Biochemist: The target is a fungal (Dikarya) kinesin light chain, possibly a single domain of it: MANLASTLWQQGKLDEAEELETQVLEARKRVLGPEHPSTLTSMANLASTLWQQGKLDEAEELETQHG

The starting nanobody, numbered sequentially along its chain, is: DVQLVESGGGLVQAGGSLRVSCAASGRTSYTSAMGWFRQAPGKEREFVAAIIWIGDVTYYADSVKGRFTISRDSAKNTVYLQMNSLKPEDTAVYYCAAADTIYADSYYDPSIYDYWGQGTQVTVSS

Co-folded model of the target and the binder:
Amino acid sequence: MANLASTLWQQGKLDEAEELETQVLEARKRVLGPEHPSTLTSMANLASTLWQQGKLDEAEELETQHG
Amino acid sequence: DVQLVESGGGLVQAGGSLRVSCAASGRTSYTSAMGWFRQAPGKEREFVAAIIWIGDVTYYADSVKGRFTISRDSAKNTVYLQMNSLKPEDTAVYYCAAADTIYADSYYDPSIYDYWGQGTQVTVSS
């Protein structure tokens, strides 16, 4: 699923990337926990996508929640 | 988009220390990962270290573990590579790189990095 997000970025489909990254992040939080390196990587991917979409407040909120 | 500028390279004696910096402009505060790669003459570019934007999760090549430390200053959009116990084998051009998104266990692969700096020369004399 993470590889699909990279493909969506290449195609400019950032709304779809955000949806996918959100689903992956929630699953990793539940399965691996919020501090697992894979979960943190998913959080970083989502923040990057939000920033690229111009959703700067949401990106900053995600960063500060964990930070 | 994202512009990366390395600085801090130079000449240092074996056993010495040096810190290189990568200043990022644009939206680099929110790239998923930043890293350092290096390339010696006649060799392929090799992974040195990477840091994940959230949680400051770090990865290192085996050849530099225990000697190099990657860190960042989120307030200044800057990534550092502190290089201690330098060896002549560490001589290379050091490149900063950043990736918009990263997937698991791909941090070592230069092909996943979207943005690259111009490089800074580090020379370690014996």

Structural biologist: All structures and binding effects here are computed estimates that experiments would have to confirm.

Biochemist: Does binding get worse or better with Val57Ile + Thr101Glu in the nanobody?

Structural biologist: Worse, by prediction. Val57 in CDR2 rests on target Pro37 and Leu40, and Thr101 in CDR3 on target Trp9 and Asn45. The variant has no reliable pose. A charged glutamate may suit that tryptophan face poorly.

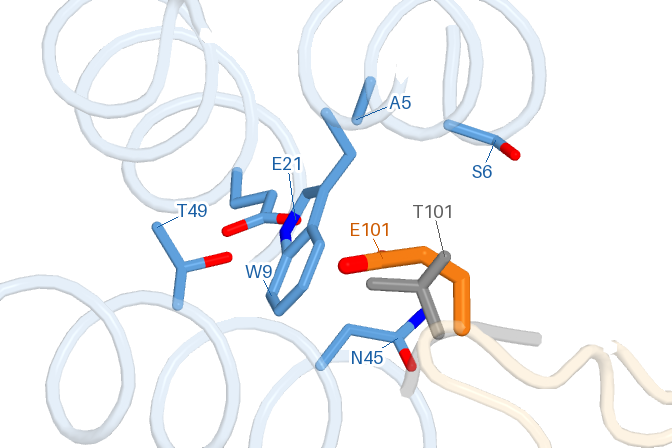
Thr101Glu near target Trp9, Glu21 and Asn45, with the old side chain gray, the new one orange and target residues blue. Here and below, any dashes link polar atoms that lie close in one sampled model; a bond that most other predictions lack is treated as absent in the text.

Biochemist: What happens to binding with Ser32Asn + Val57Ile?

Structural biologist: It is predicted to fall. Ser32 in CDR1 hydrogen-bonds to the target backbone at Ala44 and Asn45, where asparagine may be too bulky. The pose becomes uncertain, though, and Val57Ile, shared with the previous trial, could be responsible.

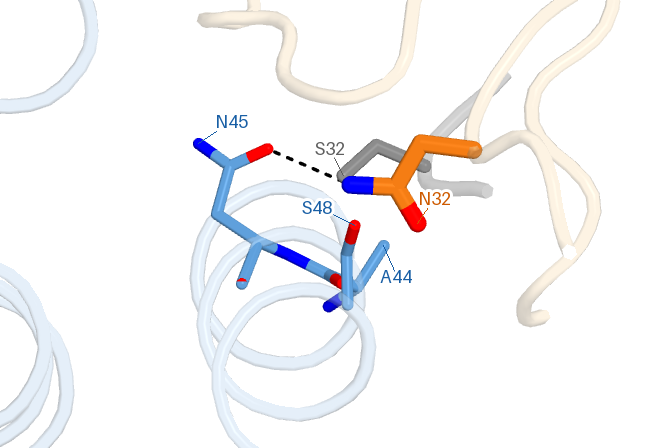
Ser32Asn beside target Ala44, Asn45 and Ser48.

Biochemist: Is Tyr30Phe + Gly55Leu deleterious?

Structural biologist: Yes, according to the model, which cannot place it confidently. Tyr30 in CDR1 lies against target Ala47, Trp51 and Ala59, while Gly55 in CDR2 grazes target Leu40 and His66. Phenylalanine keeps the ring, but leucine may crowd a spot that held no side chain.

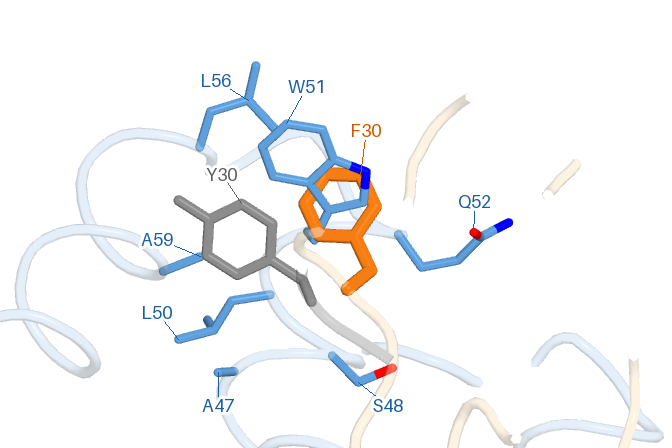
Tyr30Phe, overlaid on the earlier design's pose, near target Ala47, Trp51 and Ala59.

Biochemist: Is Ile54Thr + Tyr59Arg better or worse?

Structural biologist: Worse, the prediction says, with no dependable pose. In CDR2, Ile54 covers target Met43, Ala44 and His66, and Tyr59 only brushes target Pro37. Threonine probably offers that largely hydrophobic patch too little nonpolar surface.

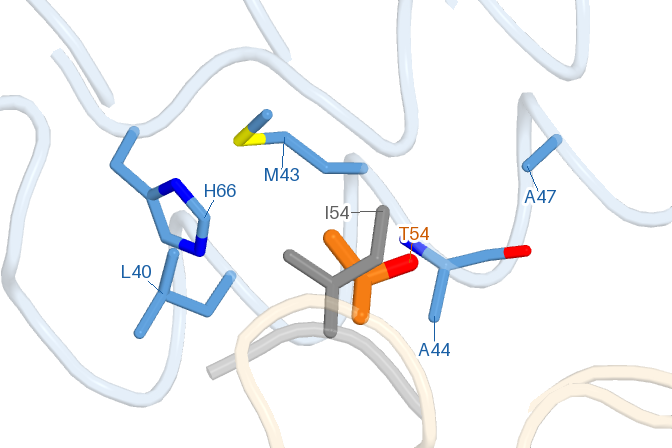
Ile54Thr beside target Met43, Ala44 and His66.

Biochemist: What does Ser32Ala + Ala104Thr do to binding?

Structural biologist: Predicted binding goes up, making this the current lead. Ala32 gives up serine's hydrogen bonds but still sits against target Ala44, so a small nonpolar group seems sufficient. Position 104 in CDR3 makes no steady contact either way, while its neighbor Tyr103 shifts from target Asn3 to Ser6 and Glu21. Neither swap can be credited alone.

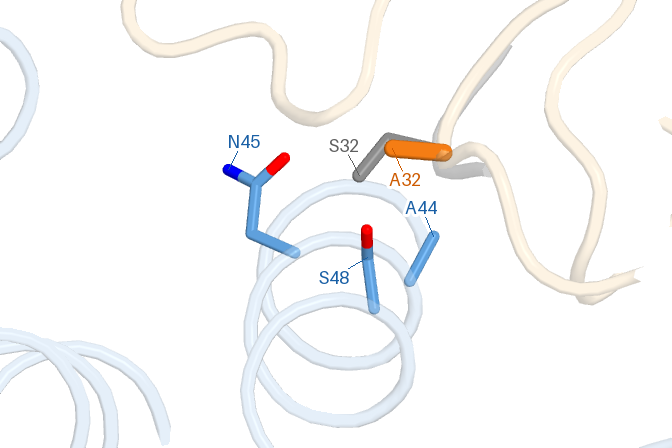
Ser32Ala beside target Ala44, Asn45 and Ser48.

Biochemist: Does Ala32Pro + Ile52Ser harm binding?

Structural biologist: Yes, it is predicted to be far worse, and no clear pose emerges. Proline may distort the backbone where Ala32 meets target Ala44. Serine also removes the hydrophobic bulk of Ile52 in CDR2, which skims target Leu40, Thr41 and Ala44.

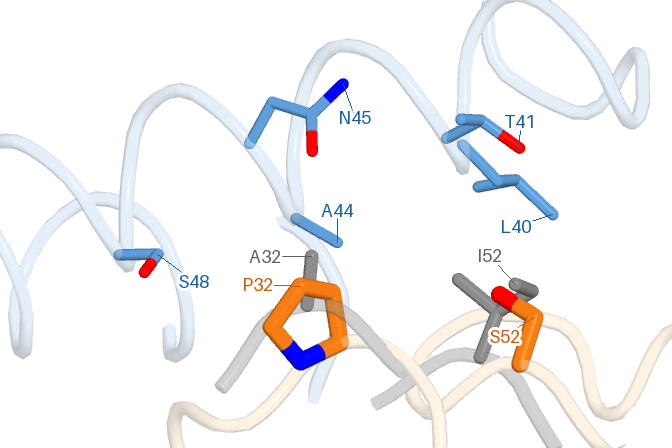
Ala32Pro + Ile52Ser near target Leu40, Thr41 and Ala44.

Biochemist: Does Ser29Asp + Ile54Met bind worse or better?

Structural biologist: Worse, as modelled, and without a settled pose. Aspartate puts a charge where Ser29 in CDR1 grazes target Trp51. Methionine is hydrophobic but flexible, and may not reproduce Ile54's fit against target Met43, Ala44, Glu63 and His66.

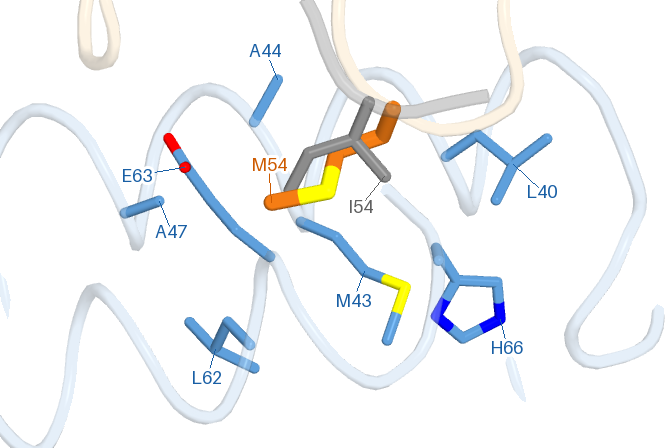
Ile54Met among target Met43, Ala44, Glu63 and His66.

Biochemist: What happens with Tyr30Ala + Tyr103Phe?

Structural biologist: Binding is expected to drop, and the placement is unreliable. Alanine removes the ring lying on target Ala47, Trp51 and Glu63. Phenylalanine lacks the hydroxyl of Tyr103, which in the current lead hydrogen-bonds to target Trp9 and Glu21. Either loss could matter.

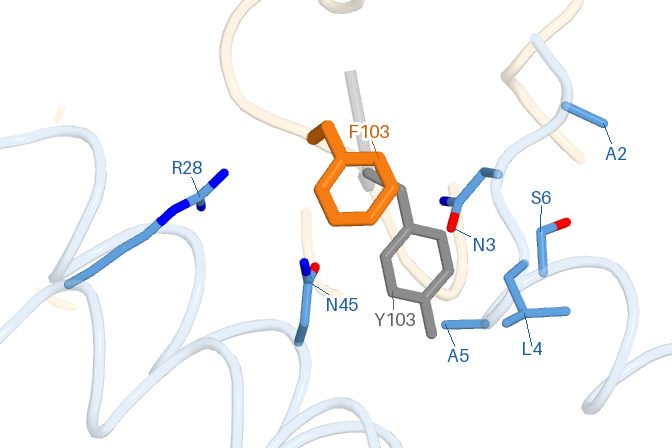
Tyr103Phe near target Ala2, Ala5, Ser6 and Asn45.

Biochemist: Is Ile54Leu + Tyr103Ile deleterious?

Structural biologist: Yes, in the prediction, which yields no trustworthy pose. Leucine branches differently from isoleucine and may fit less well against target Met43 and Ala44. Ile103 has neither ring nor hydroxyl for the partly polar surface around target Ser6 and Glu21.

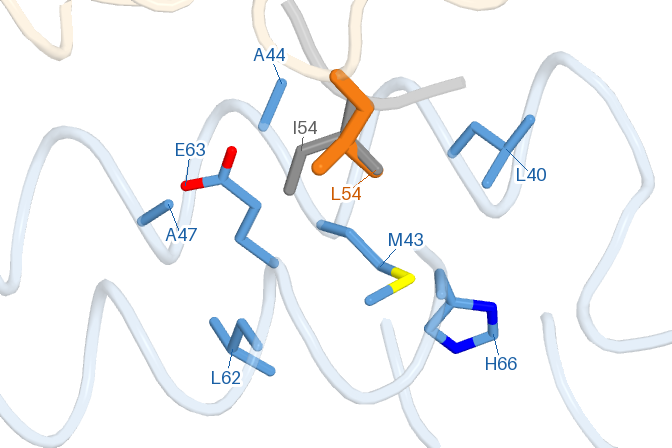
Ile54Leu beside target Met43, Ala44 and His66.

Biochemist: Is binding worse or better with Thr101Ile + Ile102Ala?

Structural biologist: Better, by prediction, so this becomes the current lead. Ile101 keeps target Trp9 and Asn45 and adds Ala5 and Ser6, plausibly through its larger nonpolar surface. Ala102 retains the backbone hydrogen bond to target Asn45 but lets go of Thr41. The binder's Thr104 now meets target Thr41 and Ser38, while Tyr103 returns to target Asn3 and loses its bond to Glu21. The gain belongs to the pair.

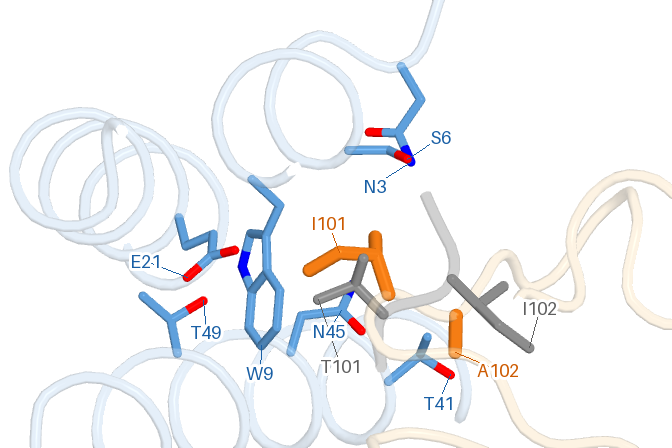
Thr101Ile + Ile102Ala near target Ser6, Trp9, Thr41 and Asn45.

Biochemist: What becomes of binding with Tyr30Phe + Gly55Val?

Structural biologist: It goes down in the model. Phe30 keeps tyrosine's contacts with target Ala47, Ser48 and Trp51. Val55 now presses on target Leu40 and His66, but the binder's Ile54 loses target Leu62 and His66, and Val57 loses target Pro37. The added side chain may be displacing its neighbors.

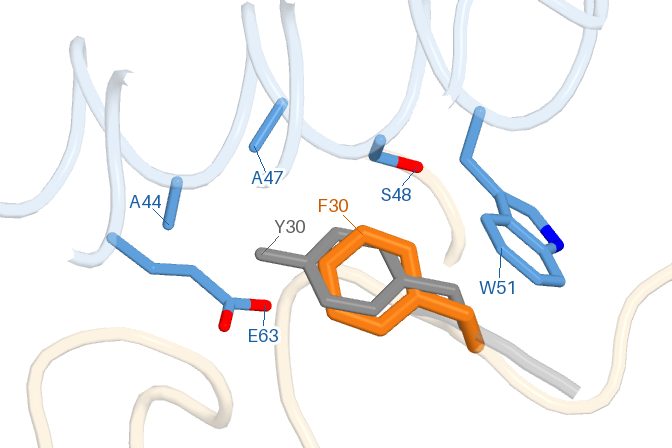
Tyr30Phe beside target Ala47, Ser48 and Trp51.

Biochemist: Does Asp100Asn + Asp114Gly hurt?

Structural biologist: No, it is predicted to be about neutral, and the current lead stays. In CDR3, Asn100 lies on target Trp9 and bonds through its backbone to target Ser48, just as aspartate does, so the charge seems dispensable. Position 114 has no steady target contact with either residue.

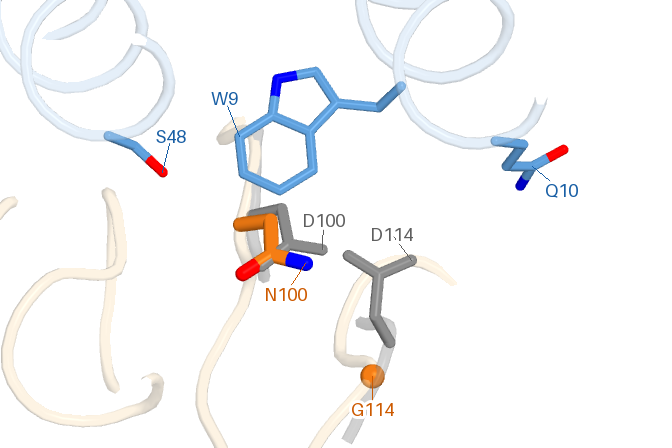
Asp100Asn + Asp114Gly, with target Trp9, Gln10 and Ser48.

Biochemist: Is Ile54Pro + Tyr103Met worse or better?

Structural biologist: Far worse, as computed, with no credible pose. Proline may bend CDR2 where Ile54 spans target Met43, Ala44, Leu62, Glu63 and His66. Methionine is a poor substitute for Tyr103 as a hydrogen-bonding partner of target Asn3.

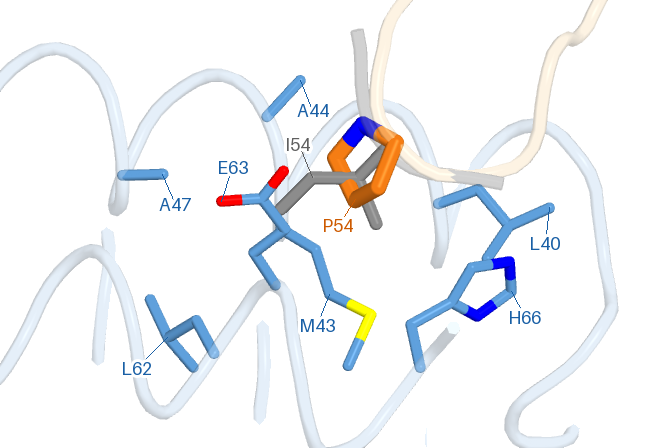
Ile54Pro among target Met43, Ala44, Leu62, Glu63 and His66.

Biochemist: What happens to binding with Tyr30Gln + Trp53Arg?

Structural biologist: Predicted binding rises greatly, and this is now the current lead. Trp53 in CDR2 only grazes target Ala44 and Glu63, whereas Arg53 forms a salt bridge with that glutamate. Gln30 keeps target Trp51 but releases Ala47 and Ser48. The binder's Arg27, in CDR1, now hydrogen-bonds to target Ser48 and rests on Trp9, although Ile54 and Ile101 lose some packing. Charge pairing and room for Arg27 are both plausible causes.

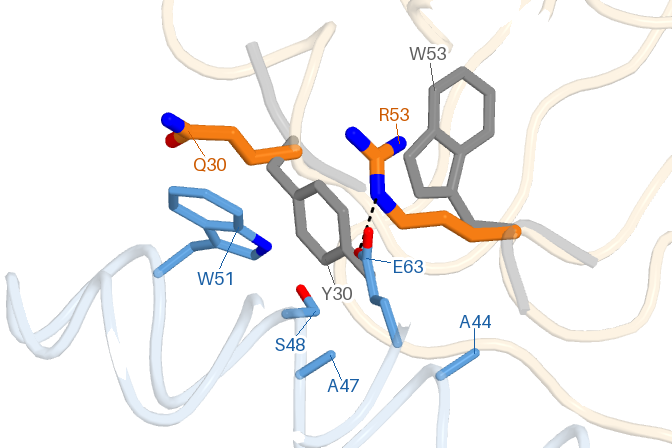
Tyr30Gln + Trp53Arg near target Ser48, Trp51 and Glu63.

Biochemist: Is Ile54Val + Ile101Val deleterious?

Structural biologist: Yes, severely so in the prediction. Each side chain is only a carbon shorter, yet Val54 loses target Glu63, and Val101 trades target Asn45 for Ala5 and Ser6. Arg27's hydrogen bonds to target Ser48 disappear, though Gln30 gains one through its backbone. The isoleucines may help hold the whole arrangement in place.

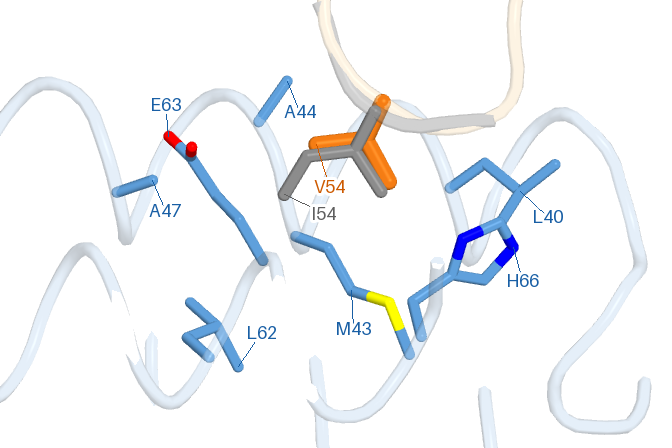
Ile54Val beside target Met43, Ala44, Glu63 and His66.

Biochemist: Does binding get worse or better with Gln30Thr + Tyr103Asn?

Structural biologist: Much worse, by prediction. Thr30 adds target Trp9 and Gln52 and a backbone bond to Ser48, but Arg27 loses its hold on target Trp9 and Ser48. The shorter Asn103 keeps target Ala2 while losing Asn3 and the hydrogen bond to Ser6. The new contacts apparently cannot replace the old.

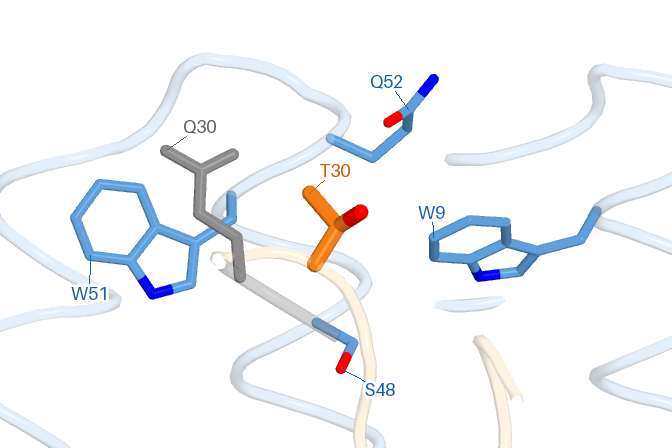
Gln30Thr near target Trp9, Ser48, Trp51 and Gln52.

Biochemist: What does Ile52Pro + Ile54Arg do?

Structural biologist: Modelled binding falls sharply, and the pose is unresolved. Proline may deform CDR2 near target Leu40 and Thr41. Although target Glu63 is close, Arg54 would bring a charge to the nonpolar Met43 and Ala44 that isoleucine covers.

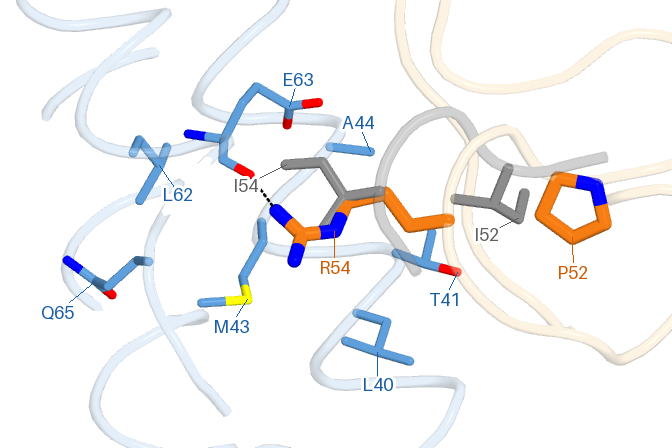
Ile52Pro + Ile54Arg near target Leu40, Met43, Ala44 and Glu63.

Biochemist: Is Gly55Asn + Tyr103Phe harmful?

Structural biologist: Yes, the predicted loss is large, with no convincing pose. Phe103 cannot make tyrosine's side-chain hydrogen bond to target Ser6, and Asn55 adds bulk near target Leu40 and His66. Either could be the cause.

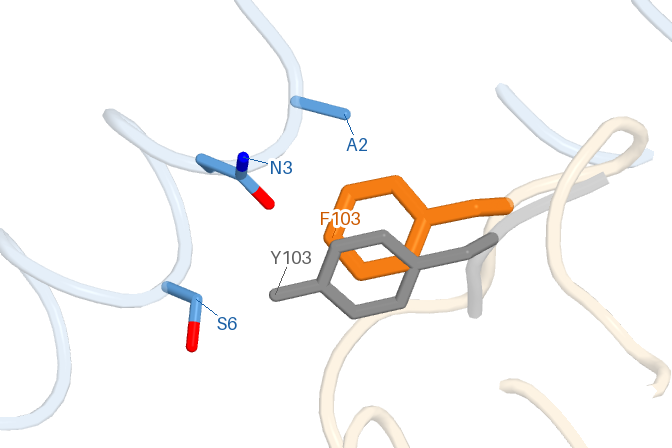
Tyr103Phe beside target Ala2, Asn3 and Ser6.

Biochemist: Is Arg27Leu + Ile101Asn better or worse?

Structural biologist: Far worse in the model. Leu27 loses arginine's hydrogen bonds to target Ser48 and its contact with Trp9, and only brushes Gln52. Polar Asn101 merely skims target Trp9 and Asn45, and Tyr103 slips off target Asn3. Both swaps loosen the grip on the same tryptophan, which probably contributes.

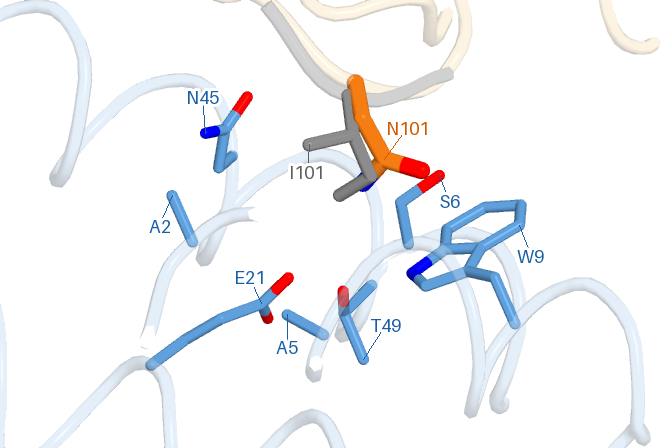
Ile101Asn near target Ser6, Trp9, Glu21 and Asn45.

Biochemist: Which design is best overall?

Structural biologist: The one carrying Tyr30Gln + Ser32Ala + Trp53Arg + Thr101Ile + Ile102Ala + Ala104Thr. It is predicted to bind far better than the start, with moderate confidence in its interface. Its sequence is: DVQLVESGGGLVQAGGSLRVSCAASGRTSQTAAMGWFRQAPGKEREFVAAIIRIGDVTYYADSVKGRFTISRDSAKNTVYLQMNSLKPEDTAVYYCAAADIAYTDSYYDPSIYDYWGQGTQVTVSS

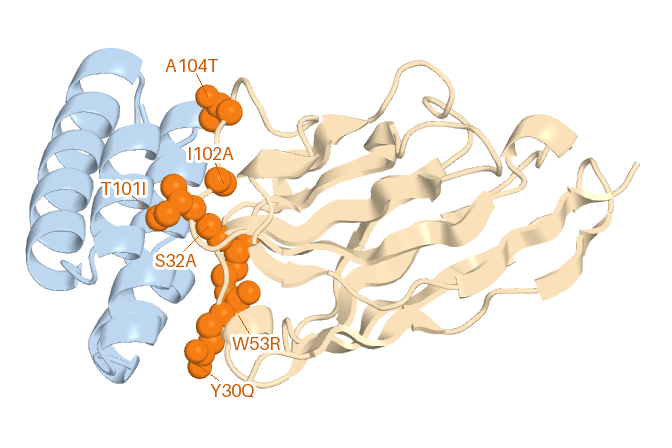
The whole final complex, with the target pale blue, the binder pale orange and side chains that differ from the start as orange spheres.

Biochemist: So what does this target want from a binder?

Structural biologist: The predictions favor hydrophobic packing on its helices, combined with well-placed polar partners, although paired swaps make each position's role an inference. In CDR1, they favor Arg27 reaching target Trp9 and Ser48, Gln30 against target Trp51, and a small residue at 32 against target Ala44 and Asn45. In CDR2, they favor a positive charge at 53 facing target Glu63, isoleucine at 54 on target Met43, Ala44 and His66, and Val57 on target Pro37 and Leu40.

In CDR3, they favor isoleucine at 101 on target Trp9 and Asn45, Tyr103 with its ring and hydroxyl near target Asn3 and Ser6, and Thr104 on target Thr41. Positions 100 and 102 bond to target Ser48 and Asn45 through their backbones and seem more tolerant. The predictions argue against proline at 32, 52 or 54, added bulk at 55, and glutamate or asparagine at 101. Every variant that replaces Ile54 or Tyr103, even conservatively, is predicted to bind worse.